# Fitting a Minibinder to a Flavobacteriaceae Histidine Kinase

An arginine on one of the target's helices set a positive charge beside a stretch of largely nonpolar β-sheet. This site belonged to a histidine kinase from Flavobacteriaceae, and the binder designed against it had 66 residues in three helices. All structures and binding effects described here were predicted by computation, and none was measured.

Target sequence, possibly a single domain of the kinase: MFSIFQELTTNTLKYAKANTIDIQLDVLNECLFFVYEDDGIGFDLSMITLGIGLTNIKNRVENYNGILHIDSKPNRGTNINIEIPLKA

Starting binder: SSERLREALKKSPEVRKIVVELLDDAIALGKEIAKIKVDEDGEYEKLFKEFEKDAKELKEEIKALQ

Each step edited the parent, meaning the best design so far, and was compared with it.

## 1. L29->F

With L29->F, in binder helix 2, the design ranked far better and became the parent. Leucine had only grazed the target. In a shifted pose, phenylalanine lay against target Y36, F43, L54, T78 and I80. The larger ring probably filled a hydrophobic pocket that leucine left partly empty.

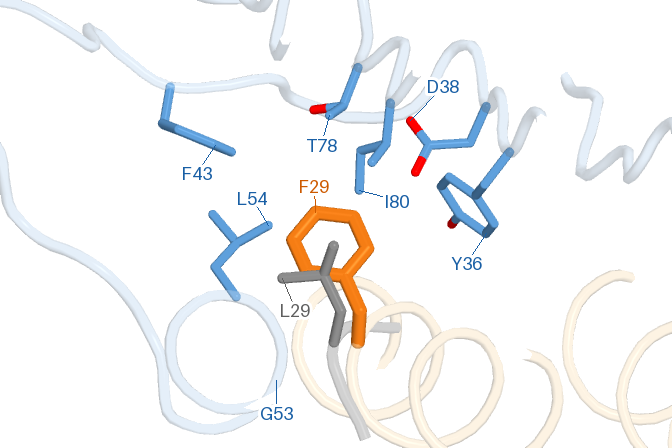
L29->F near target Y36, F43, L54, T78 and I80, with the old side chain gray, the new one orange and target residues blue. In every panel, a dashed line is a polar contact in that particular model; the text follows the consensus of the predictions, so the two can differ.

## 2. E40->L

The binder loop edit E40->L was predicted to bind far worse and was dropped. Neither side chain touched the target steadily. Binder R4, L5 and L58 lost contacts elsewhere, but the contacts did not explain so large a decline.

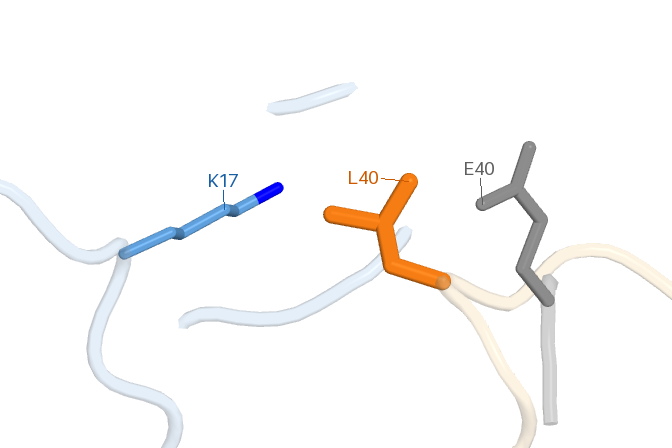
E40->L near target K17, with the old binder laid onto the new pose.

## 3. R4->E/I36->R

R4->E/I36->R was superior by the score and replaced the parent. In binder helix 1, position 4 gave up its salt bridge to target D26 but still touched V27. In helix 2, arginine leaned on target I41 as isoleucine had. The pose moved, and binder S1 formed backbone hydrogen bonds with target D26 and V27. These may have offset the lost bridge, though neither edit could be credited alone.

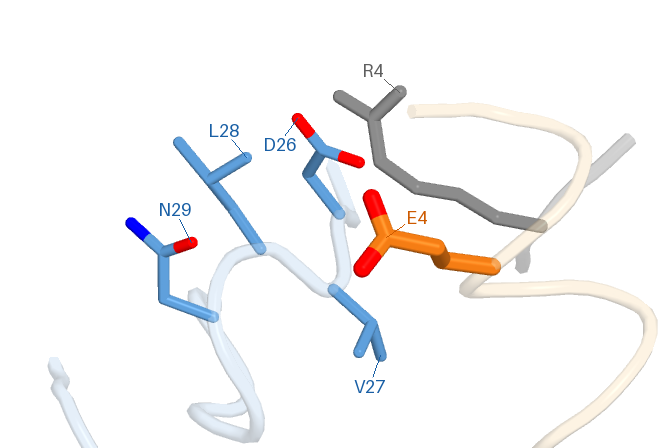
R4->E beside target D26, V27, L28 and N29.

## 4. L22->R/F51->Y

The pair L22->R/F51->Y ranked far worse and was discarded. Arginine in binder helix 2 kept leucine's contacts with target F34 and I82, but put a positive charge on that nonpolar patch, close to target R60. Tyrosine in helix 3 held target I21 and I23 while trading Y36 for Y15 as the pose shifted. Charge repulsion was a plausible cause, although the edits were not separated.

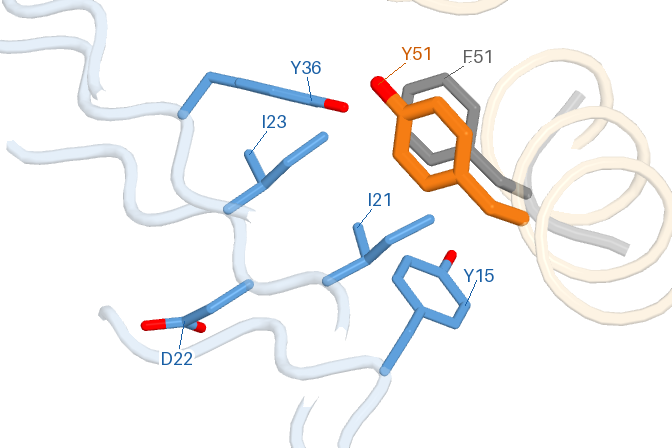
F51->Y among target Y15, I21, I23 and Y36.

## 5. L5->A/D25->A

Predicted binding was far worse for L5->A/D25->A, so the parent stayed. Alanine in binder helix 1 no longer reached target L25. In helix 2, removing the aspartate erased a salt bridge to target R60 and left only the contact with I57. Either loss could have mattered.

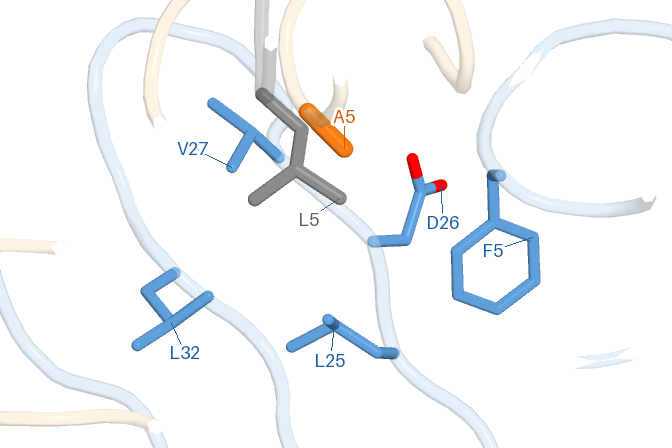
L5->A beside target L25, D26 and V27.

## 6. F29->L/R36->I

F29->L/R36->I, which restored the starting residues at both positions, was far inferior by the score and was rejected. The pose changed, and of the pocket residues leucine retained only target Y36. Binder position 36 touched target I41 either way. Read alongside step 1, this pointed to the missing ring as the likelier cause.

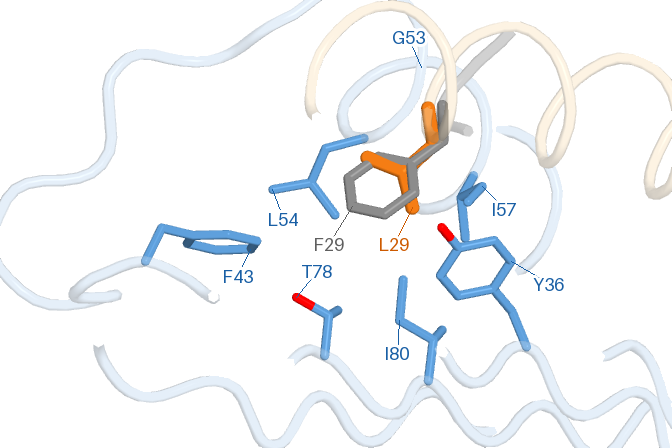
F29->L near target Y36, F43, L54, T78 and I80.

## 7. L5->K/F51->L

The design carrying L5->K/F51->L was predicted to bind far worse and was set aside. Lysine gained a salt bridge to target D26 but surrendered leucine's contacts with L25 and V27. Leucine at binder position 51 found no steady partner, whereas phenylalanine had covered target I21, I23 and Y36. The pose shifted and binder S1 lost its hydrogen bonds. One new ion pair apparently could not repay these losses.

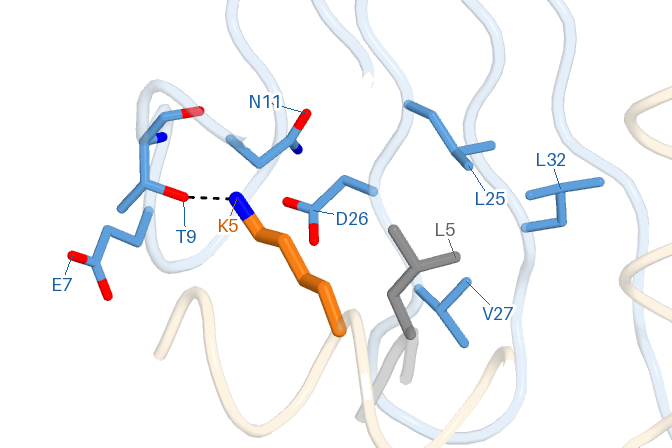
L5->K near target L25, D26 and V27.

## 8. E4->N/K37->E

E4->N/K37->E left the ranking essentially unchanged and was not adopted. Asparagine touched target V27 just as glutamate had. In the binder loop, glutamate kept lysine's contacts with target G40 and I41 and added a hydrogen bond to the I41 backbone. Neither position seemed to need its particular charge.

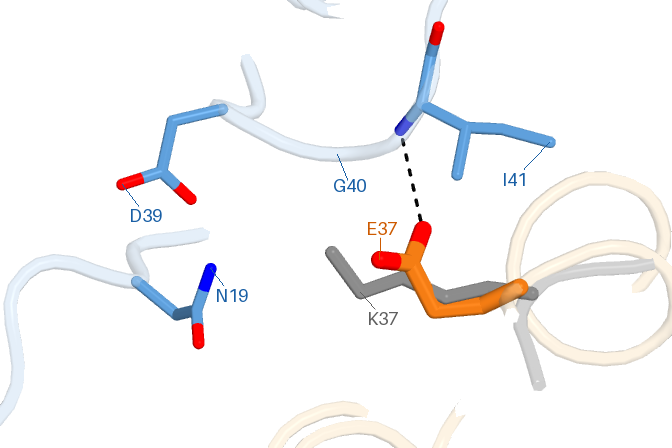
K37->E beside target G40 and I41.

## 9. V15->Y

The edit V15->Y, in binder helix 2, ranked worse and was not kept. Tyrosine met target L86, as valine had, so its bulk brought no new partner. Nearby, binder L22 gained packing against target R60 while D25 lost it. The contacts offered no clear reason for the decline.

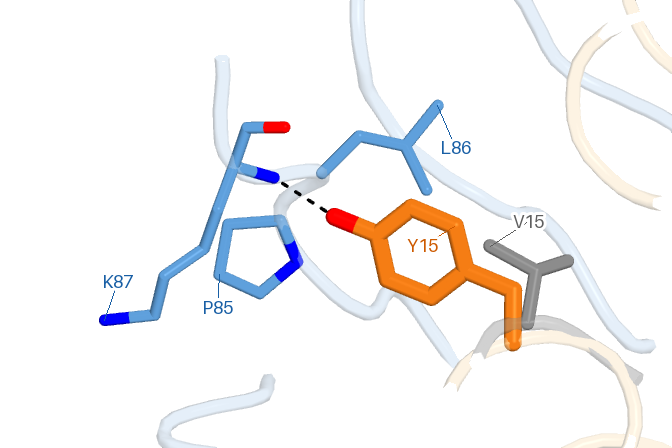
V15->Y beside target P85, L86 and K87.

## 10. E14->D/F51->H

By the score, E14->D/F51->H was far inferior, and the parent stood. Binder position 14, in helix 2, had no lasting target contact in either form. In an altered pose, histidine left target I21, I23 and Y36 for Y15, where it made a backbone hydrogen bond. The smaller, polar ring probably suited the hydrophobic sheet poorly, though it was not tested alone.

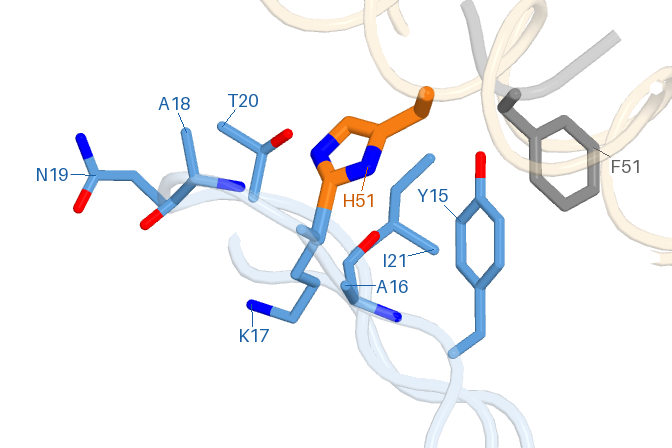
F51->H near target Y15, N19, T20 and I21.

## 11. L23->V/Y44->R

L23->V/Y44->R was predicted to bind worse and was abandoned. Valine in binder helix 2 preserved the contacts with target I23 and F34. Arginine in helix 3 formed a salt bridge with target D39 but gave up tyrosine's packing against N19, I21 and G40. That exchange may have been unfavorable, although the shorter valine could also have contributed.

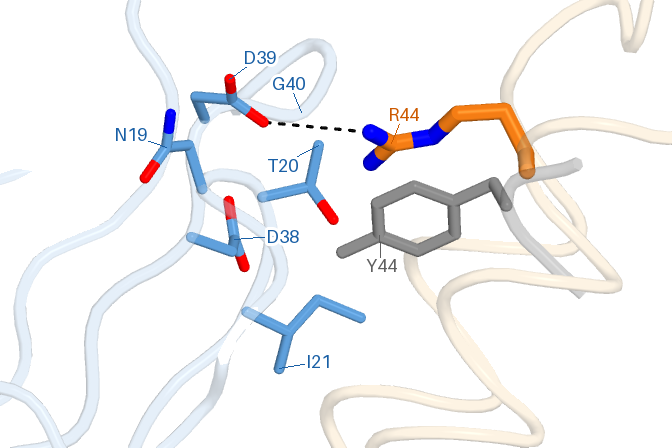
Y44->R near target N19, I21, D39 and G40.

## 12. L47->M

With L47->M, in binder helix 3, the design ranked about level with the parent, which was retained. Methionine stayed against target N19 and T20 but lost I21. This edge of the sheet appeared to accept either nonpolar chain.

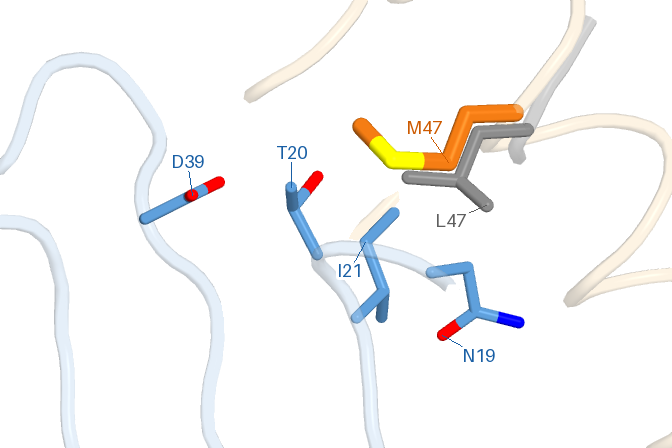
L47->M beside target N19, T20 and I21.

## 13. F48->N

F48->N, also in binder helix 3, ranked far worse and went no further. Phenylalanine had rested on target I21, which asparagine scarcely reached. Binder A26 and Y44 also lost contacts with the sheet, suggesting that the ring supported its neighbors as well as touching the target.

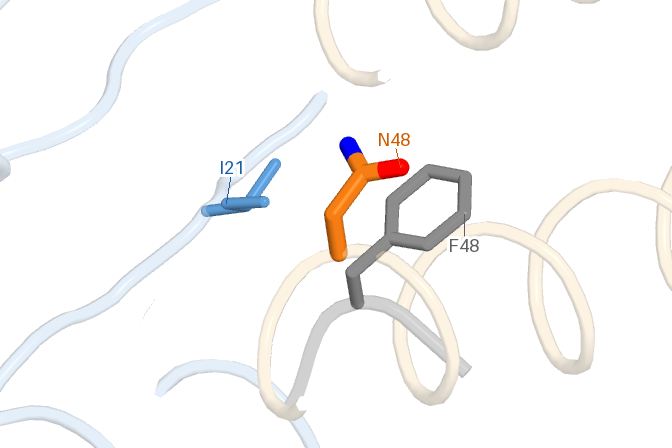
F48->N beside target I21.

## 14. F29->Y

Predicted binding hardly changed with F29->Y, and phenylalanine was kept. Tyrosine occupied the same pocket, adding a hydrogen bond to target T78 while losing contact with I80. The pocket seemed to tolerate a hydroxyl without rewarding it.

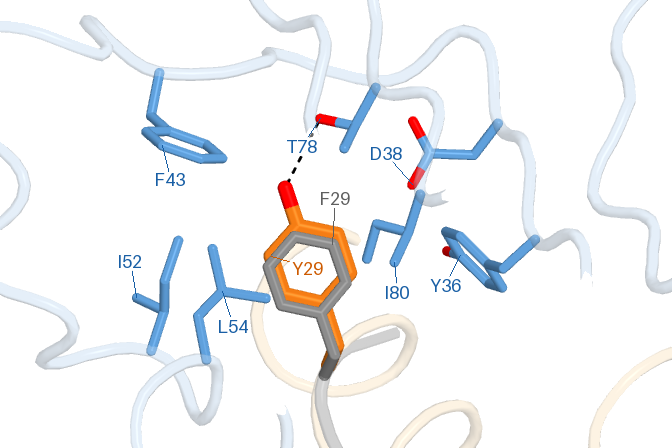
F29->Y among target Y36, F43, I52, L54, T78 and I80.

## 15. Y44->F

The substitution Y44->F was inferior by the score and was declined. The ring still met target I21 and G40 but exchanged N19 for D38, and binder F51 lost touch with target Y36. The hydroxyl may have helped seat the ring beside this polar loop, though no hydrogen bond from it was seen.

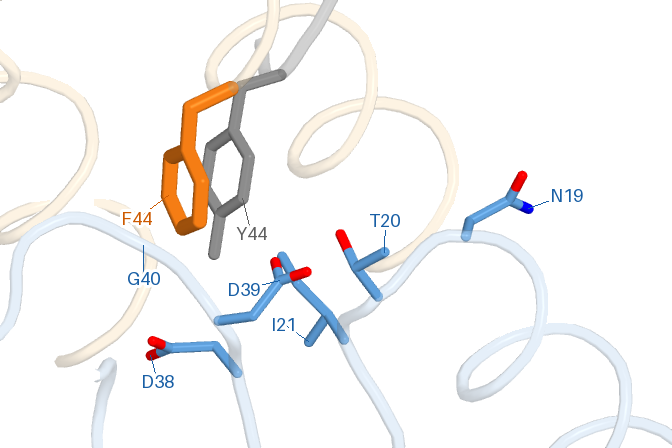
Y44->F near target N19, I21, D38 and G40.

## 16. E21->Q/F51->P

For E21->Q/F51->P, binding was predicted to be far worse, and the parent remained. Glutamine in binder helix 2 kept the hydrogen bond to target Y64 but lost the salt bridge to R60. Proline touched only target Y15 in a shifted pose, and may also have distorted helix 3. The two effects could not be disentangled.

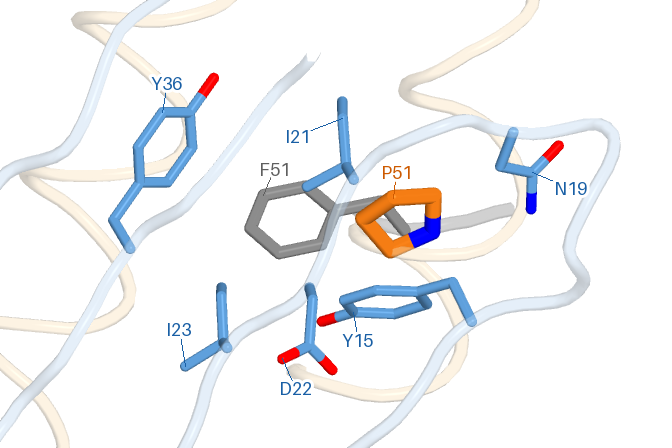
F51->P near target Y15, I21, I23 and Y36.

## What the target wanted

The best design came from step 3 and carried R4->E/L29->F/I36->R. It ranked far better than the start, and its interface was predicted with confidence.

Final binder: SSEELREALKKSPEVRKIVVELLDDAIAFGKEIAKRKVDEDGEYEKLFKEFEKDAKELKEEIKALQ

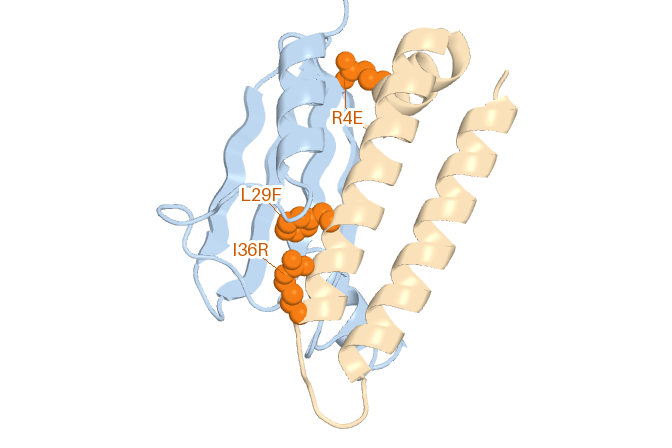
The final complex, with the target pale blue, the binder pale orange and side chains that differ from the start as orange spheres.

Above all, the predictions favored phenylalanine or tyrosine at binder position 29, in the pocket of target Y36, F43, L54, T78 and I80. Along helix 3, they favored F48 over target I21 and Y44 beside the N19 and G40 loops. Every design lacking F51 ranked far worse, though each carried a second edit.

Paired edits also suggested keeping binder E21 and D25 acidic opposite target R60, L22 nonpolar against target F34 and I82, and L5 large and nonpolar against target L25. Binder positions 4, 37 and 47 tolerated the changes tried.

The predictions argued against shrinking the aromatic side chains, placing positive charge near target R60, or trading nonpolar packing for a lone salt bridge. They also disfavored tyrosine at binder position 15 and leucine in place of binder E40, even though that loop residue made no steady contact with the target.